# Substitutions in a minibinder against catenin delta-2

Target, catenin delta-2: MWDGVGPFPELSEPPKGIQMLWHPTIVKPYLTLLSECSNPDTLEGAAGALQNLAAGSWKWSVYIRAAVRKEKGLPILVELLRIDNDRVVCAVATALRNMALDIRNKELIGTELSPSV

Starting minibinder: SSSDEDETLEELYDELSELFKQMNRVLRKLRKVDERMERGEEDEEELEEEIDELIEELEELIDEMMKVMRKIRRKKAEEEAQ

All structures were predicted, and the binding outcomes were computed from their interfaces rather than measured.

## The middle of helix 1

The L16A substitution in binder helix 1 was predicted to diminish binding sharply relative to the starting design. Leu16 had rested against target Leu33 and Thr42, whereas the alanine mutant could not be placed reliably on the target. A methyl group was probably too short to cover this largely nonpolar patch.

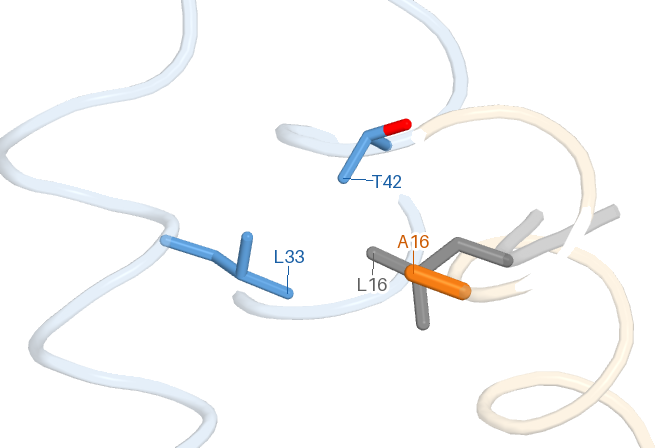
L16A beside target Leu33 and Thr42, with the old side chain in gray, the new one in orange and target residues in blue. In every panel, a dashed line is a polar contact in that particular model; only those that persist from model to model count as bonds in the text.

One turn along the helix, F20Y also greatly diminished predicted binding. Phe20 had nestled among target Tyr30, Leu33, Thr42, Gly45, Ala46 and Ala49. Tyrosine lost Leu33 and Ala49, while binder Arg31 and Met69 parted from target Ala55 and Pro29, respectively. The added hydroxyl may have been hard to accommodate, shifting the ring and the helices with it.

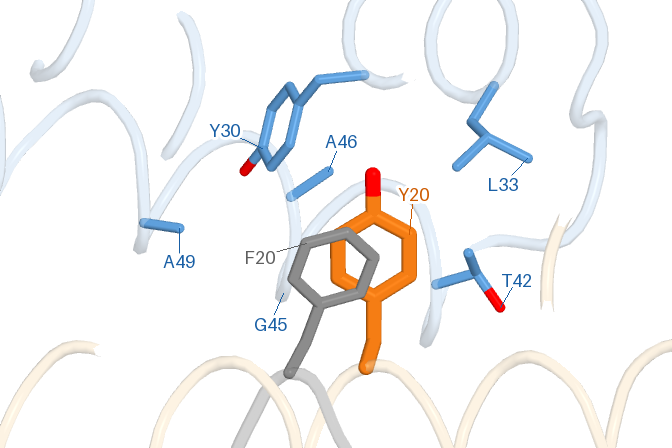
F20Y among target Tyr30, Leu33, Thr42, Gly45, Ala46 and Ala49.

Binding was predicted to diminish markedly with L27I. Leu27 had contacted target Ala49, Asn52 and Leu53; isoleucine kept only Leu53 and reached Trp58. Nearby, binder Arg31 exchanged its hydrogen bond to target Asn52 for one to the Ala55 backbone. Since the two side chains are isomers, branching closer to the backbone was a likelier cause than size.

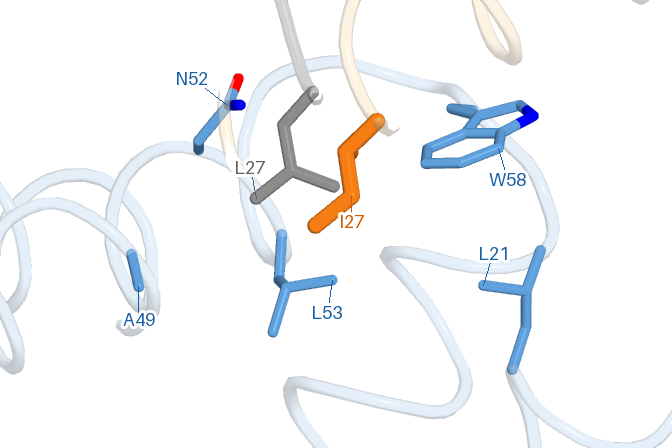
L27I with target Ala49, Asn52, Leu53 and Trp58.

The N24Y substitution was predicted to diminish binding severely. Asn24 had formed hydrogen bonds with target Asn52 and the backbone of Gly45 and Ala49, and with tyrosine no dependable binding arrangement emerged. A compact amide can pair with the backbone where a helix carries small side chains, and the bulky ring presumably could not fit there.

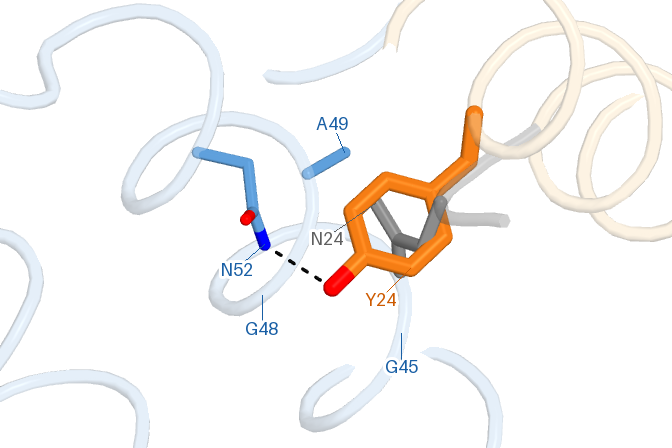
N24Y facing target Gly45, Gly48, Ala49 and Asn52.

At the same position, N24D brought a large drop in predicted binding. Aspartate lost the hydrogen bonds and only grazed target Asn52, while binder Phe20 and Met23 lost contact with target Ala49. Aspartate resembles asparagine in shape, but its charged side chain cannot donate a hydrogen bond, suggesting that the site needed the amide itself.

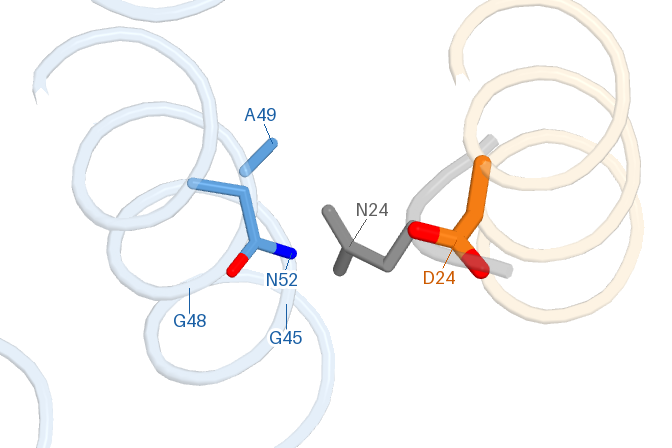
N24D facing target Gly45, Gly48, Ala49 and Asn52.

## The end near target Ile18 and Trp58

In binder helix 2, I55W was predicted to diminish binding substantially. Ile55 had lain against target Gly17 and Ile18, where a loop meets a helix, and the mutant's position on the target was uncertain. Glycine lets a partner approach closely, so there may have been too little room for an indole ring.

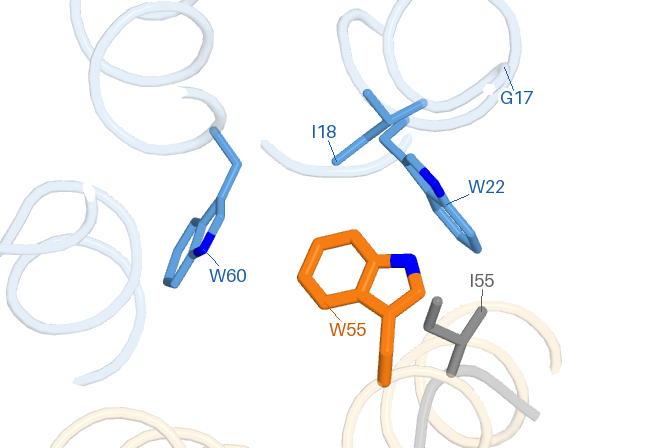
I55W near target Gly17, Ile18, Trp22 and Trp60.

Modelled binding diminished steeply with D34L, toward the end of helix 1. Asp34 had touched target Trp58 and formed a salt bridge with Lys59 in the same loop. The leucine mutant yielded no convincing complex. Although leucine could in principle lie against tryptophan, that apparently did not make up for removing the lysine's charged partner.

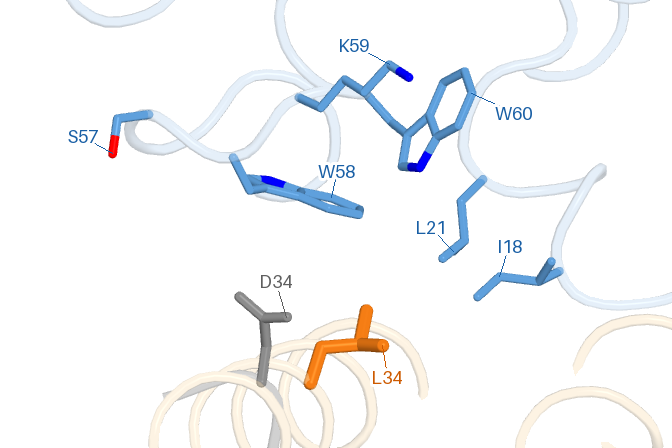
D34L near target Ser57, Trp58, Lys59 and Trp60.

## Helix 1 around target Thr42

The S17A substitution was predicted to boost binding, and this mutant replaced the starting design as the running best. Ser17 had contacted target Asp41; alanine kept that contact and added Thr42, while binder Asp14 gained a hydrogen bond to target Asn39. Alanine favors helices and has no hydroxyl to strip of water on binding, and either property could have helped this stretch settle against the target.

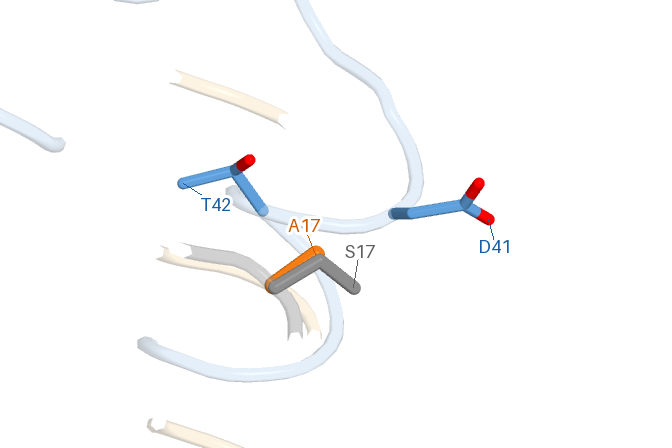
S17A beside target Asp41 and Thr42.

With S17A carried forward, F20W was predicted to diminish binding strongly. Tryptophan met the same target residues as Phe20 did in the running best: Tyr30, Leu33, Gly45, Ala46 and Ala49. Elsewhere, binder Asp34 gained a hydrogen bond to target Trp58, but binder Asp14 and Leu58 lost their links to target Asn39 and Leu21. The local contacts did not explain the result, although the larger ring may have displaced the binder.

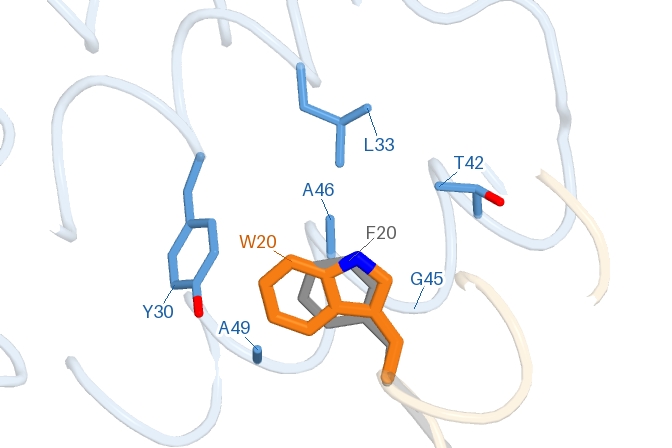
F20W among target Tyr30, Leu33, Gly45, Ala46 and Ala49.

Predicted binding was also greatly diminished in the F20L mutant. Leucine retained most of the ring's partners but did not reach target Ala49, and binder Met69 separated from target Tyr30. Together with the tyrosine and tryptophan mutants, this suggested that the site selected for the size and flat, nonpolar shape of phenylalanine.

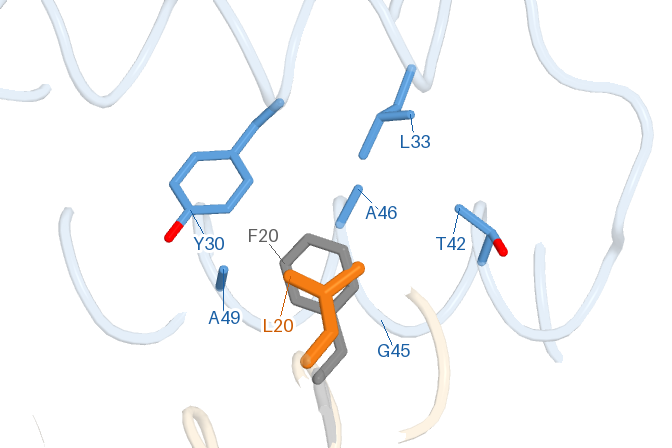
F20L among target Tyr30, Leu33, Gly45, Ala46 and Ala49.

The L16Q substitution left predicted binding far below that of the running best. Where Leu16 had covered target Leu33 and Thr42, glutamine gave no trustworthy docked structure. Glutamine has the reach that alanine lacked but ends in a polar amide, so the position appeared to require both bulk and hydrophobicity.

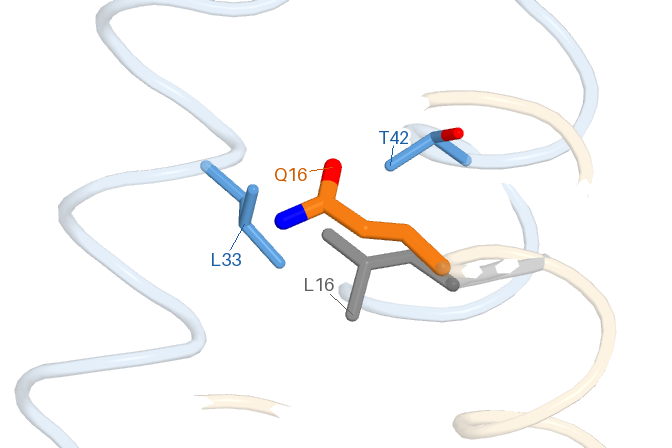
L16Q beside target Leu33 and Thr42.

Introducing A17E was predicted to diminish binding drastically. Ala17 had sat against target Asp41 and Thr42, and the glutamate mutant had no well-defined placement. A longer, negatively charged side chain probably crowded this close approach and was repelled by Asp41. Alanine was retained.

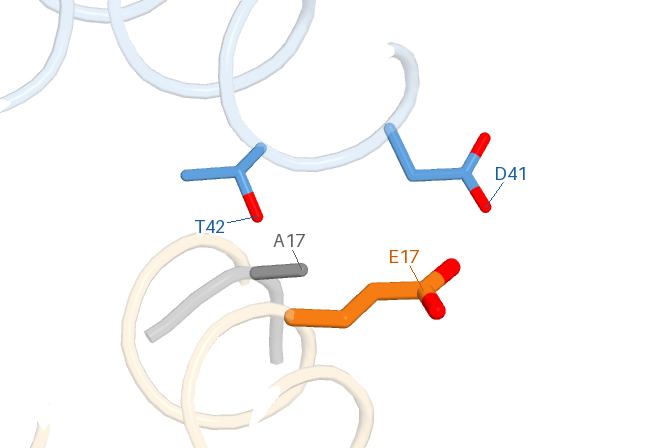
A17E beside target Asp41 and Thr42.

## The polar margins of helix 1

The E10H substitution left predicted binding essentially unchanged and was not kept. In the running best, Glu10 had made a hydrogen bond to target Asn39, whereas histidine found no consistent partner. Binder Ile55 and Leu58 also lost contact with target Ile18 and Leu21. The hydrogen bond seemed to contribute little, as is common at an interface edge where water competes.

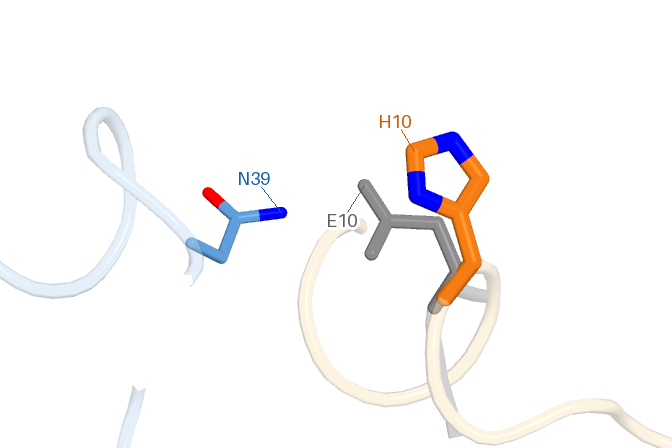
E10H near target Asn39.

Binding was predicted to stay about the same with R28M. Both arginine and methionine only brushed target Asn52, and binder Leu58 again lost contact with target Leu21. The positive charge at this peripheral position was apparently dispensable.

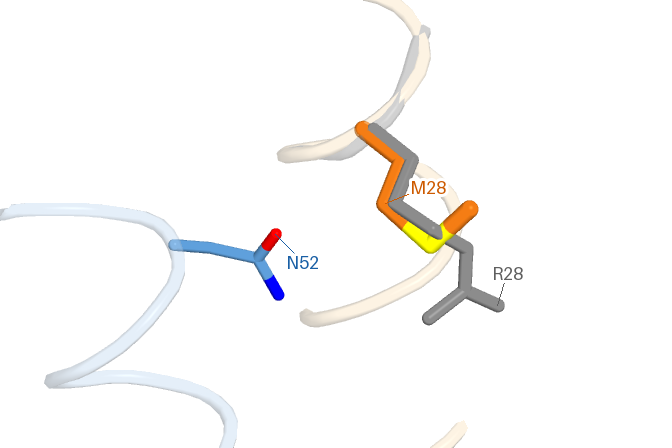
R28M near target Asn52.

Likewise, R28Q made no appreciable difference to predicted binding, so the running best kept Arg28. Glutamine skimmed target Asn52 much as arginine had, and the same Leu58 contact disappeared. Charged, nonpolar and neutral polar side chains thus fared alike, probably because none engaged the target closely.

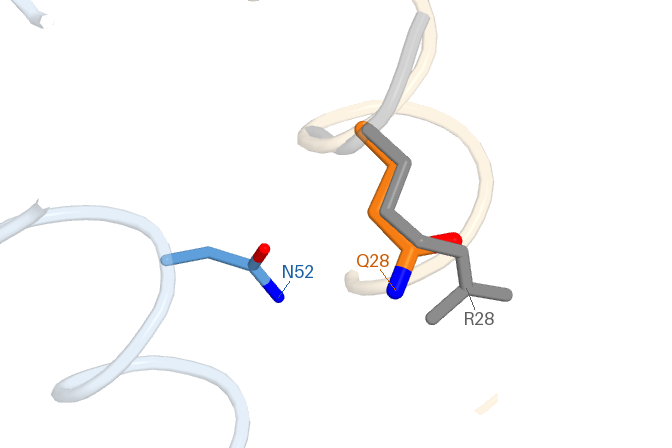
R28Q near target Asn52.

## Helix 2 around target Met20

The I62T substitution was predicted to boost binding and joined S17A in the running best. Ile62 had contacted target Met20 and Ile26, whereas threonine kept only Met20. Along helix 2, binder Leu58 moved from target Leu21 to Met20, binder Met65 gained target Pro29, and binder Met69 exchanged target Tyr30 for Thr32. In helix 1, Ala17 lost its contact with target Thr42. The smaller, still branched side chain may have let helix 2 seat itself more favorably; no hydrogen bond from its hydroxyl to the target was seen.

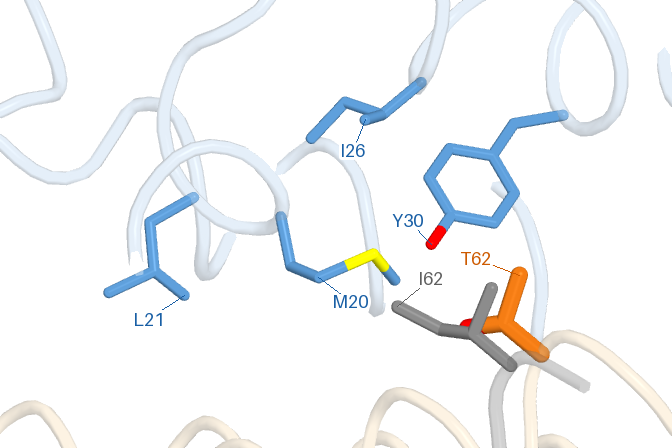
I62T with target Met20, Leu21, Ile26 and Tyr30.

## The interface as a whole

The best design combined S17A and I62T and was predicted to bind far better than the starting design.

Its sequence: SSSDEDETLEELYDELAELFKQMNRVLRKLRKVDERMERGEEDEEELEEEIDELIEELEELTDEMMKVMRKIRRKKAEEEAQ

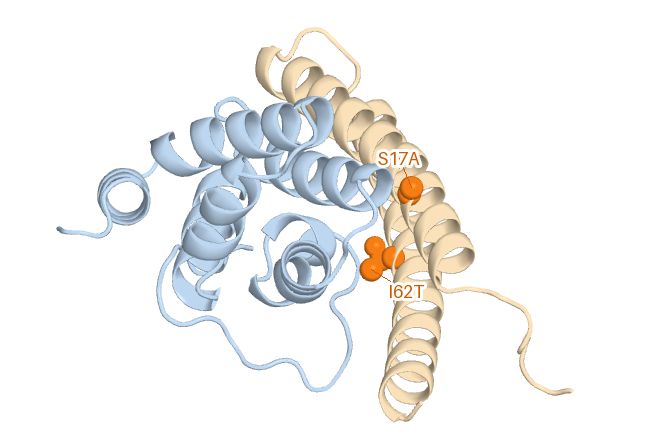
The whole complex, with the target in pale blue, the binder in pale orange and the S17A and I62T side chains as orange spheres.

The predictions favored a closely fitted nonpolar stripe on binder helix 1: Leu16 against target Leu33 and Thr42, Phe20 between target Tyr30 and the helix bearing Gly45 and Ala49, and Leu27 against target Ala49, Asn52 and Leu53. They also favored specific polar partners, namely the amide of binder Asn24 for the target backbone and the negative charge of binder Asp34 for target Lys59.

Of the residues tried, small, uncharged alanine was preferred at binder position 17, next to target Asp41. On helix 2, the predictions favored isoleucine at 55 and compact threonine at 62, with Leu58, Met65, Met66 and Met69 covering the target surface around Met20 and Pro29. Binder positions 10 and 28 tolerated the substitutions tested without benefit.

The predictions argued against a short or polar side chain at binder position 16, a long acidic one at 17, a nonpolar one at 34, and large rings at 24 or 55. In the middle of helix 1, they disfavored even substitutions as conservative as F20Y, N24D and L27I.